# Antibody substitutions against an HTH luxR-type protein

The target is an HTH luxR-type domain-containing protein from a Bacillota bacterium.

Target sequence: MAQLPSPHRPNLLDQLSPREREILPLVAQGKDNREIGSILFISEKTAKNYVTSIRKKLGLKNRTQIALFALKEGIINLDDTID

Starting Fv, with heavy (HC) and light (LC) chains each numbered sequentially: VH: EVKLEESGGGLVQPGGSMKLSCAASGFTFSNNNMDWVRQSPEKGLEWVAEITSPSLGGAIHYAESVKGRFTVSRDDSKSSVYLQMNSLRAEDTGIYYCSGADYEYWGQGTLVTVSA VL: QVVLTQSPGIMSASPGEKVTITCSASSSVGFFYWFQQKPGTSPKLWIYSTSNLASGVPARFRGSGSGTSYSLTISRMEAEDAATYYCQQDGPNSVTFGGGTKLEIK

Here is the predicted structure of the unmutated complex.
């Protein structure tokens, strides 16, 4: 009967916008904000702001936790993070 | 269920003013960008304005065709976004949509007619 | 400002036919989307990030492209696919839409 509380009952990926869902795997692969900006034709500052938004929506402390989250959810695999 | 509901449209004379409202529910409004997009037979879909979430700096951007005449704002406590339209012209006529979370969600639109 | 040119403007397809709609950009774009709109309704996000299907979009739809050239493909036309399709780019200085492609069922 008693269940452990789930810290993330809603699917947290549903909280991300389409733009954020596009940026998430790039962050998880280790792209920095300048690289993300070049890939998506946005400024480095805009990329930084989206990474902050993703981190806050997912309840994560830093980019390392974003990558761990992406691995856990199957969004990327370990080979993607090394290149 | 996500809902966006626009209101405030109607008939207005050239040079007049009008304020549109959009009430949102079913998603975390304060975490998401909000946009106004309009549609007319002559010009099709045309982006009008964006106001970003606090995480993205609350930045405001306008289409060049409306800059200086339109003002977008948001009230996160009411989950609402607004469009104040001044110095209206015939070419501003169209259906105005409220769109949220980087165009994932759309309202049904409100008709604005600018005619003498 | 990036200009998106869709082709064709209007087309018809029989059930089961493959449909390809194209969108050309005047310069490279950042975020690239497709929207579906039926008469009397608002646009619906159909494809985001060039090739990802939005929720509820049938698997017969496919998006592709890079740089300045993008396409939306329906592998086998269904009657419910009759609609107007718009491409959109979302960049740091502006958001622009293509002029639309009206797809009719024969």
């Amino acid at each position: 009967m008693a269940q452990l509380p789930s810290p993330h009952r809603p699917n947290l990926l549903d909280q991300l916008s389409p733009r954020e869902r596009e940026i998430l795997p790039l962050v998880a692969q280790g792209k920095d904000n300048r690289e993300i900006g070049s890939i998506l034709f946005i400024s480095e500052k805009t990329a930084k702001n989206y990474v902050t938004s993703i981190r806050k929506k997912l309840g994560l402390k830093n980019r390392t936790q974003i990558a761990l989250f992406a691995l856990k959810e199957g969004i990327i695999n370990l080979d993607d993070t090394i290149d | 269920e996500v809902k966006l509901e626009e209101s405030g449209g109607g008939l207005v004379q050239p040079g007049g003013s009008m304020k549109l409202s959009c009430a949102a529910s079913g998603f975390t409004f304060s975490n998401n960008n909000m946009d106004w997009v309009r549609q007319s037979p002559e010009k099709g879909l045309e982006w009008v304005a964006e106001i970003t979430s606090p995480s993205l700096g609350g930045a405001i951007h306008y289409a060049e065709s409306v800059k200086g005449r339109f003002t977008v704002s948001r009230d996160d406590s009411k989950s609402s976004v607004y469009l104040q339209m001044n110095s209206l012209r015939a070419e501003d006529t169209g259906i105005y949509y409220c769109s949220g979370a980087d165009y994932e969600y759309w309202g049904q639109g409100t008709l604005v007619t600018v005619s003498a | 400002q990036v200009v998106l040119t869709q082709s064709p403007g209007i087309m018809s397809a029989s059930p089961g036919e493959k449909v390809t709609i194209t969108c050309s950009a005047s310069s490279s774009v950042g975020f690239f989307y497709w929207f579906q709109q039926k008469p009397g309704t608002s646009p619906k996000l159909w494809i985001y990030s060039t090739s990802n299907l939005a929720s509820g979009v049938p698997a017969r739809f496919r998006g592709s492209g890079s740089g300045t050239s993008y396409s939306l493909t329906i592998s086998r036309m269904e009657a419910e696919d009759a609609a107007t399709y718009y491409c959109q780019q979302d960049g740091p200085n502006s958001v622009t839409f293509g002029g639309g492609t009206k797809l009719e069922i024969k």

All structures and binding changes here are computed predictions, not measurements.

## Round 1

Problem: HC Ser55, in CDR-H2, rests against target Ser53. How does the substitution S55V fare?

Solution: It comes out ahead in the prediction and becomes the current lead. Valine reaches target Thr52, Ser53 and Lys56, probably because its branched side chain covers more of the helix. HC Asn33 gains a hydrogen bond to target Tyr50, while HC Asn31 loses its backbone bond to target Lys57.

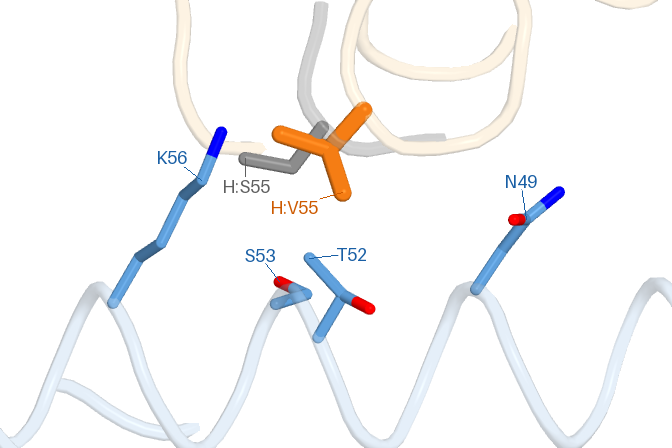
HC S55V near target Thr52, Ser53 and Lys56, with the old side chain gray, the new one orange and target residues blue. Throughout, dashed lines are the polar contacts of just the one model drawn; only those that persist from model to model count as bonds in the text.

## Round 2

Problem: HC Val55 now touches target Thr52, Ser53 and Lys56. What follows from V55P?

Solution: The design falls far behind in the prediction. Proline only grazes target Asn49, and HC Asn33 loses its bond to target Tyr50. The rigid ring may bend the loop away from the helix.

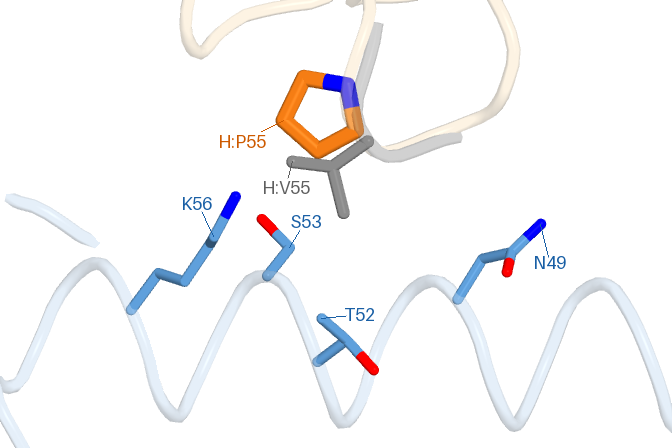
HC V55P with target Asn49, Thr52, Ser53 and Lys56.

## Round 3

Problem: LC Phe31, in CDR-L1, lies against target Arg19, Glu22 and Leu40. What does F31N do?

Solution: It comes out far behind in the prediction. No reliable pose emerges, leaving no contacts to interpret, but a small amide plausibly cannot replace the ring's broad nonpolar surface.

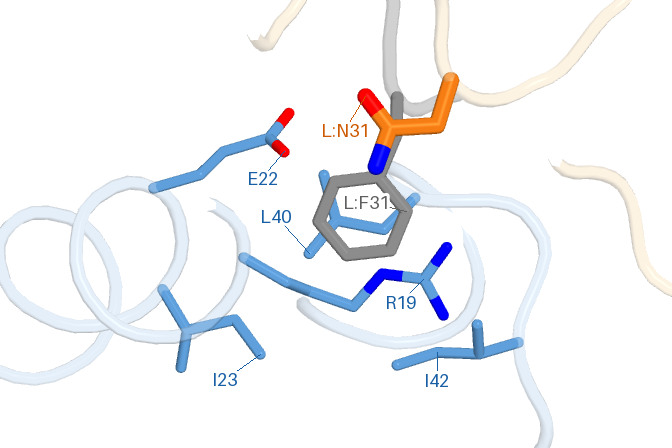
LC F31N with target Arg19, Glu22 and Leu40.

## Round 4

Problem: HC Gly57, in CDR-H2, makes no stable target contact. How does G57D compare?

Solution: The prediction puts it ahead, making it the current lead. Aspartate forms a salt bridge with target Lys45 and a hydrogen bond to target Asn49, which likely explains the gain.

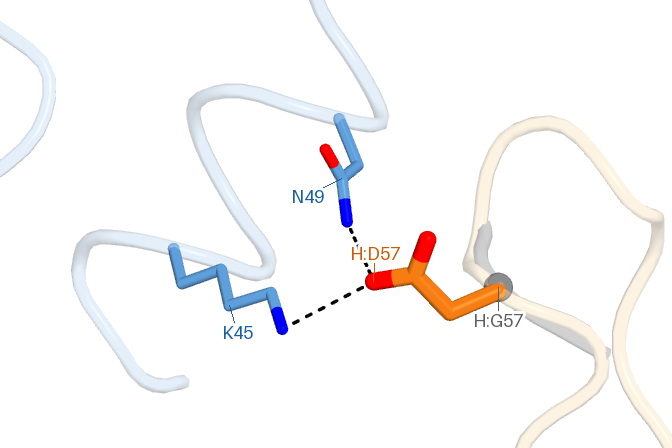
HC G57D with target Lys45 and Asn49.

## Round 5

Problem: HC Tyr103, in CDR-H3, brushes target Arg19; LC Ser28, in CDR-L1, touches target Phe41; and LC Phe31 covers target Arg19, Glu22 and Leu40. What happens with HC Y103L, LC S28G and LC F31L?

Solution: Together they land far behind in the prediction. LC Leu31 keeps the ring's partners, but HC Leu103 and LC Gly28 make no lasting contact, and LC Tyr33 leaves target Pro18. Thinner packing may be responsible, though no single substitution can be blamed.

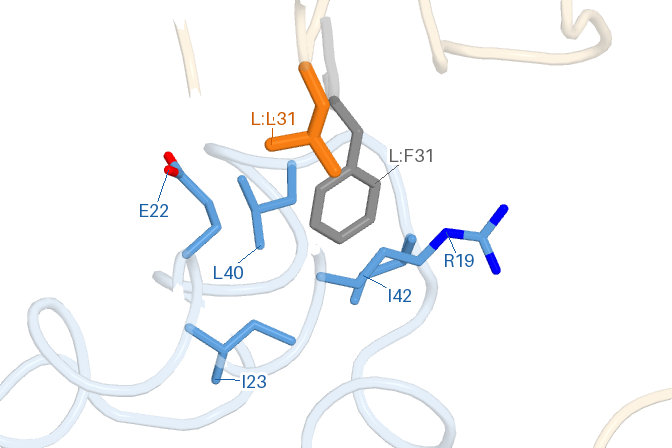
LC F31L with target Arg19, Glu22 and Leu40.

## Round 6

Problem: LC Ser28 sits against target Phe41. What is the effect of S28R?

Solution: The variant comes out behind in the prediction. Arginine keeps that contact and hydrogen-bonds to the backbone of target Ser38, but LC Phe31 shifts from target Leu40 to Ile42. That shift may cost more than the new bond returns.

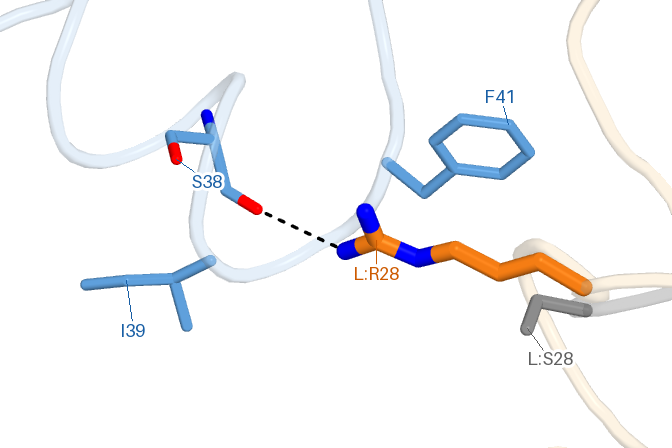
LC S28R near target Ser38 and Phe41, with the old binder overlaid on the new pose.

## Round 7

Problem: In CDR-H3, HC Ala101 skims target Ser17 and Pro18, while HC Glu104 touches target Pro18 and pairs with Arg21. LC Phe31 covers target Arg19, Glu22 and Leu40. How do HC A101V, HC E104R and LC F31I fare?

Solution: They finish far behind in the prediction, without a dependable pose. Repulsion from target Arg21 and loss of the aromatic ring are both plausible, unseparated causes.

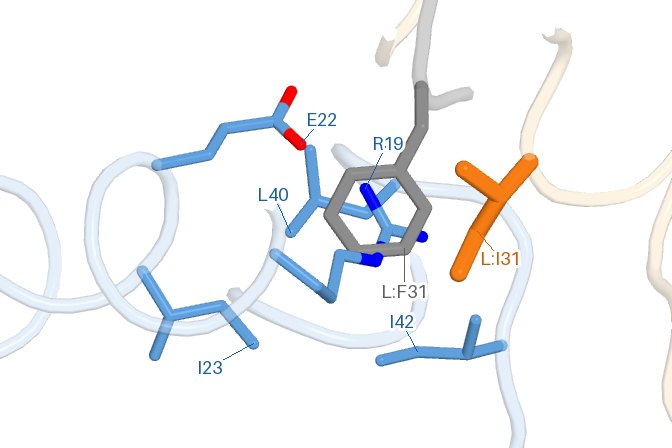
LC F31I with target Arg19, Glu22 and Leu40.

## Round 8

Problem: HC Asp57 engages target Lys45 and Asn49, HC Tyr103 brushes target Arg19, and LC Pro92, in CDR-L3, touches target Phe41. What comes of HC D57G, HC Y103F and LC P92R?

Solution: The combination comes out ahead in the prediction and becomes the current lead. HC Gly57 gives up the aspartate's contacts, and HC Phe103 remains marginal. LC Arg92 touches target Phe41 and adds a backbone-to-backbone hydrogen bond with it, while LC Tyr33 bonds to the backbone of target Arg19. These bonds may drive the gain, but this round cannot apportion credit.

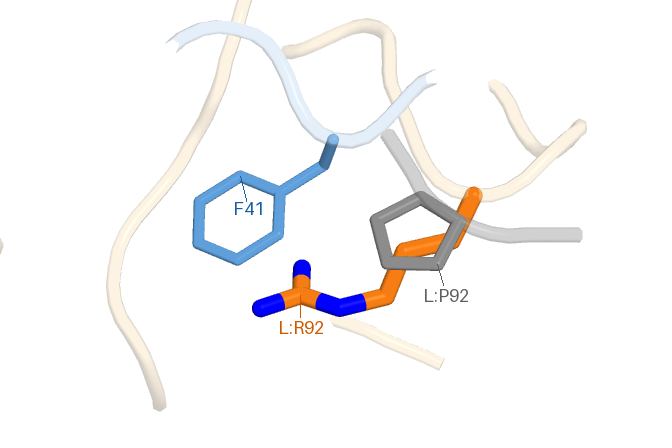
LC P92R with target Phe41.

## Round 9

Problem: HC Leu56, in CDR-H2, nestles against target Asn49 and Tyr50. Where does L56F place?

Solution: Behind the current lead in the prediction. Phenylalanine keeps both partners, and LC Phe31 gains target Ile42 and Tyr50. However, HC Asn33 loses its bond to target Tyr50, HC Glu50 loses its salt bridge to target Arg19, and HC Asp102 nears the like-charged target Glu20. The larger ring seems to displace the polar contacts.

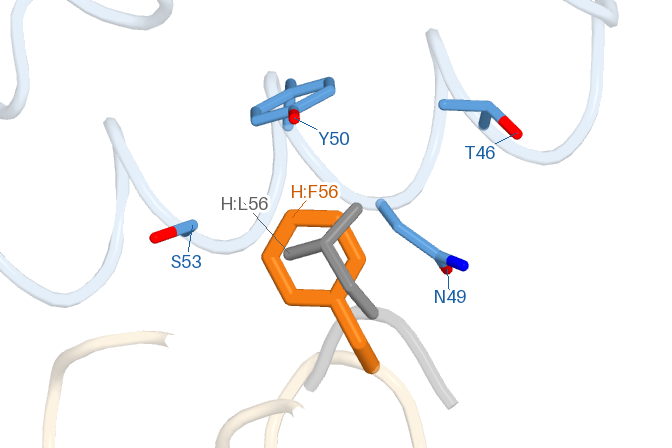
HC L56F with target Asn49 and Tyr50.

## Round 10

Problem: LC Arg92 touches target Phe41, and their backbones share a hydrogen bond. What does R92P alone do?

Solution: It drops far behind in the prediction, with proline touching target Ile42 instead. This isolates position 92 as important to the current lead. Proline lacks a backbone NH and restricts the loop, so the backbone may matter more than arginine's charge.

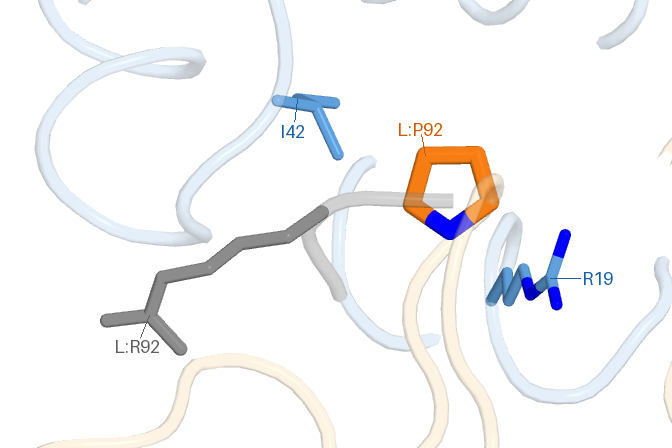
LC R92P near target Arg19 and Ile42, with the old binder overlaid on the new pose.

## Round 11

Problem: HC Glu104 touches target Pro18 and forms a salt bridge with Arg21. How does E104W compare?

Solution: It comes out about level in the prediction, so the current lead stays. Tryptophan lies against both residues, while LC Tyr33 loses its bond to target Arg19. Broad packing apparently compensates for the lost polar contacts.

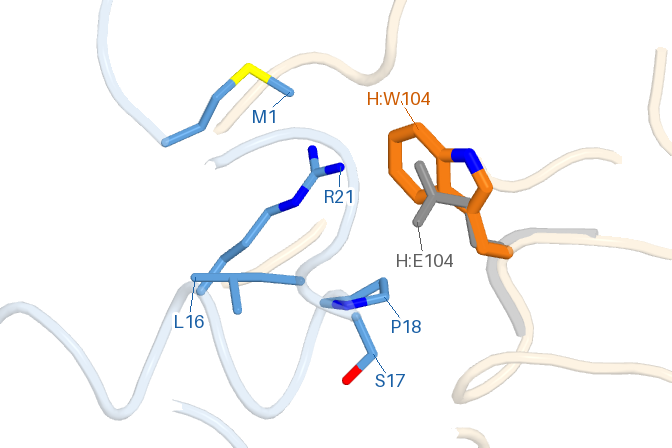
HC E104W with target Pro18 and Arg21.

## Round 12

Problem: HC Asn31, in CDR-H1, grazes target Ser53 and Lys57; HC Leu56 touches target Asn49 and Tyr50; and LC Phe31 covers target Arg19, Glu22, Ile23 and Leu40. What follows from HC N31Q, HC L56Y and LC F31W?

Solution: The set comes out far behind in the prediction, despite new contacts. HC Gln31 leans on target Lys57, HC Tyr56 hydrogen-bonds to target Glu20 and Ser53, and LC Trp31 adds target Ile42. Yet HC Asn33, HC Glu50 and LC Tyr33 lose their respective contacts with target Tyr50, Arg19 and Pro18. The combined bulk may unseat them.

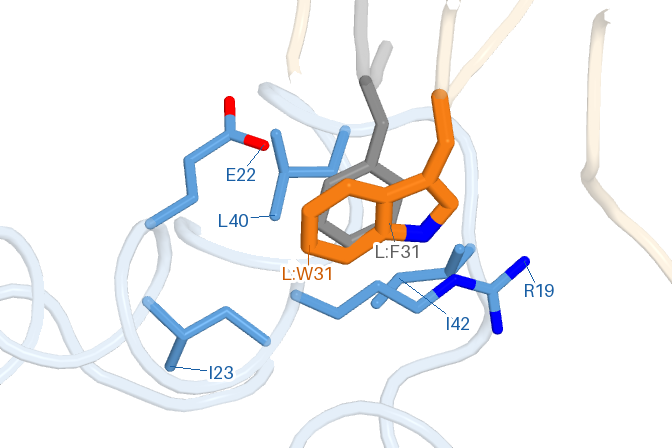
LC F31W with target Arg19, Glu22, Ile23, Leu40 and Ile42.

## Round 13

Problem: LC Gly30 skims target Glu22 and Ile39 through Phe41; LC Ser49, in CDR-L2, touches target Glu22; and LC Asp90, in CDR-L3, pairs with target Arg19. How do LC G30S, S49G and D90E fare?

Solution: The prediction places them behind. LC Ser30 bonds to the backbone of target Leu40 and Phe41, LC Glu90 keeps the salt bridge, and LC Gly49 scarcely reaches target Glu22. HC Asn33, LC Tyr33 and LC Arg92 all lose hydrogen bonds, probably outweighing the additions.

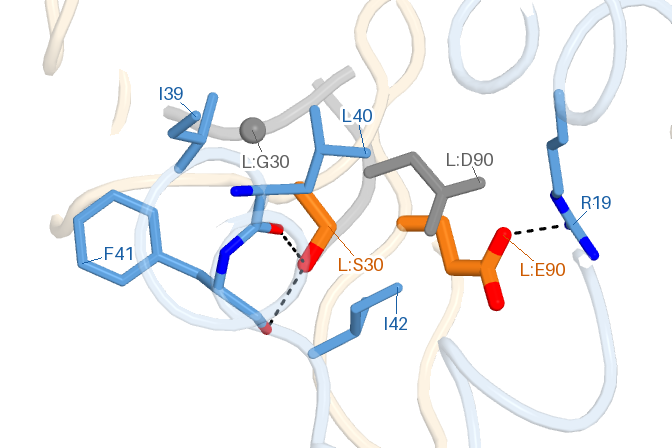
LC G30S and D90E with target Arg19, Leu40 and Phe41.

## Round 14

Problem: LC Tyr48, a framework residue, lies against target Pro18 and Arg21. What does Y48K do?

Solution: It comes out behind in the prediction. Lysine still touches target Pro18 but brings positive charge near Arg21, whose salt bridge with HC Glu104 disappears. Repulsion is a likely cause.

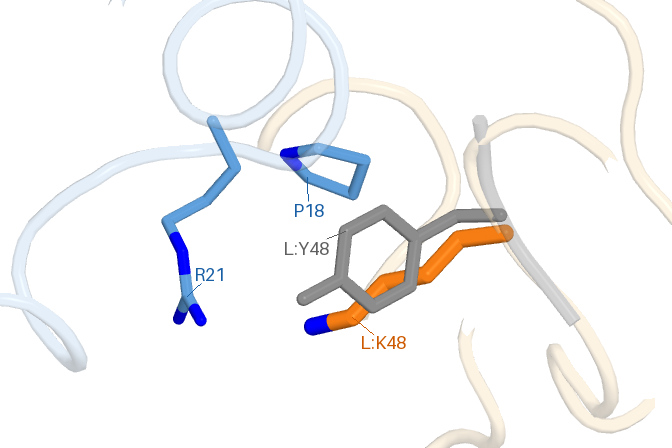
LC Y48K with target Pro18 and Arg21.

## Round 15

Problem: HC Glu50, in CDR-H2, and LC Asp90 form salt bridges with target Arg19. LC Tyr33, in CDR-L1, bonds to that arginine's backbone and touches target Pro18. What happens with HC E50Q, LC Y33R and LC D90E?

Solution: The design ends far behind in the prediction. LC Glu90 keeps its bridge, but HC Gln50 hardly reaches target Arg19, and LC Arg33 puts like charge beside it. Contact with target Pro18 passes from LC Leu45 to HC Asp102. Together, the substitutions probably spoil the arginine's acidic surroundings.

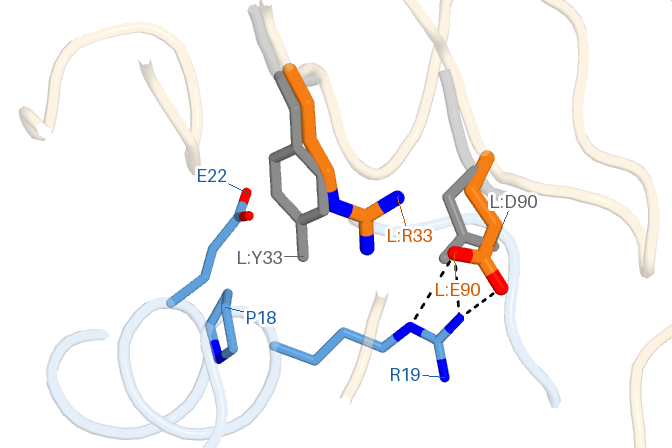
LC Y33R and D90E with target Pro18, Arg19 and Glu22.

## Round 16

Problem: HC Asn33, in CDR-H1, hydrogen-bonds to target Tyr50. How does N33Y compare?

Solution: It trails far behind in the prediction. Packing against target Tyr50 replaces the bond, while HC Val55, LC Tyr33 and LC Leu45 lose contacts with target Thr52, Arg19 and Pro18, respectively. The ring may be too large here.

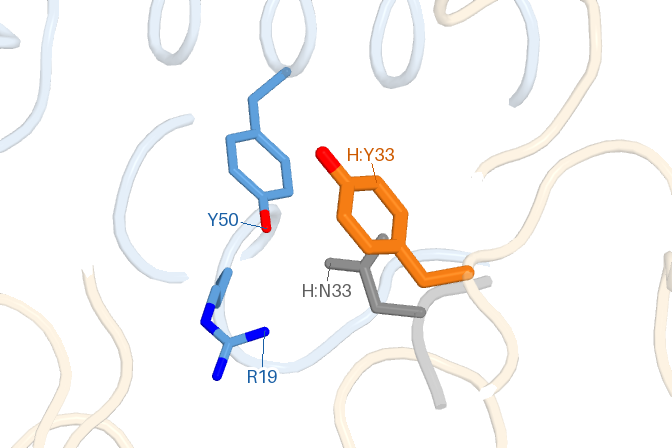
HC N33Y with target Arg19 and Tyr50.

## Round 17

Problem: LC Phe31 covers target Arg19, Glu22, Ile23 and Leu40. What is the effect of F31K?

Solution: Lysine comes out far behind in the prediction, retaining only target Glu22 and Leu40. LC Tyr33 trades target Pro18 and Arg19 for a hydrogen bond to Glu22. Despite that nearby acid, the site appears to need phenylalanine's flat, nonpolar shape.

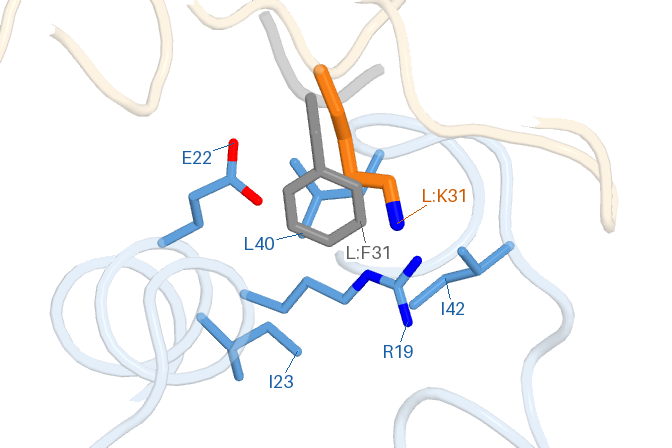
LC F31K with target Arg19, Glu22, Ile23 and Leu40.

## Round 18

Problem: HC Asn33 bonds to target Tyr50, while LC Val29 and Gly30 skim the target around Ile39 and Phe41. What comes of HC N33D, LC V29T and LC G30A?

Solution: In the prediction, they fall far behind. HC Asp33 loses the bond and only grazes target Arg19, and LC Thr29 and Ala30 remain marginal. LC Tyr33 and Arg92 lose their hydrogen bonds, and LC Leu45 leaves target Pro18. The contacts do not reveal which substitution is responsible.

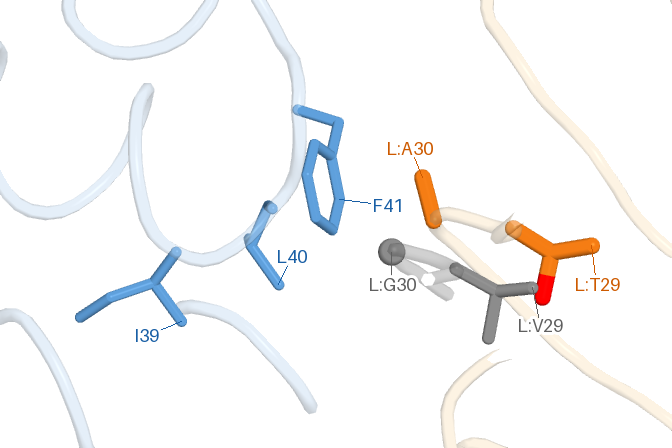
LC G30A and V29T with target Ile39, Leu40 and Phe41.

## What this target wants

The best design is the lead from round 8, carrying HC S55V, HC Y103F and LC P92R. It comes out far ahead of the start in the prediction, with a confidently modelled interface.

Final sequence: VH: EVKLEESGGGLVQPGGSMKLSCAASGFTFSNNNMDWVRQSPEKGLEWVAEITSPVLGGAIHYAESVKGRFTVSRDDSKSSVYLQMNSLRAEDTGIYYCSGADFEYWGQGTLVTVSA VL: QVVLTQSPGIMSASPGEKVTITCSASSSVGFFYWFQQKPGTSPKLWIYSTSNLASGVPARFRGSGSGTSYSLTISRMEAEDAATYYCQQDGRNSVTFGGGTKLEIK

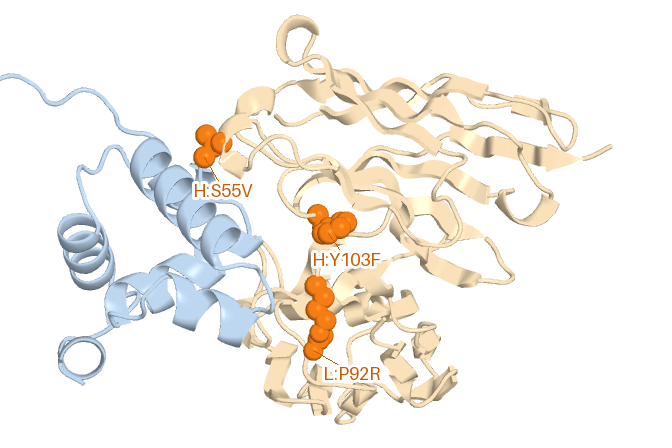
The final complex, with the target pale blue, the binder pale orange and side chains that differ from the start as orange spheres.

The predictions favor acidic partners for target Arg19: HC Glu50, HC Asp102 and LC Asp90. They favor aromatic packing nearby, with LC Phe31 over target Arg19, Glu22, Ile23 and Leu40, and LC Tyr33 and Tyr48 against target Pro18. Target Arg21 accepts either glutamate or tryptophan at HC 104.

Along the target helix from Asn49 to Ser53, modest side chains do best: HC Val55 and Leu56 for packing, and HC Asn33 for hydrogen bonding. HC Asp57 helps an earlier lead but is untested alongside LC Arg92, whose backbone bond to target Phe41 appears valuable.

The predictions argue against replacing LC Phe31, proline at HC 55 or LC 92, rings at HC 33 or 56, and positive charge beside target Arg19 or Arg21. New contacts tend not to pay when they displace established ones.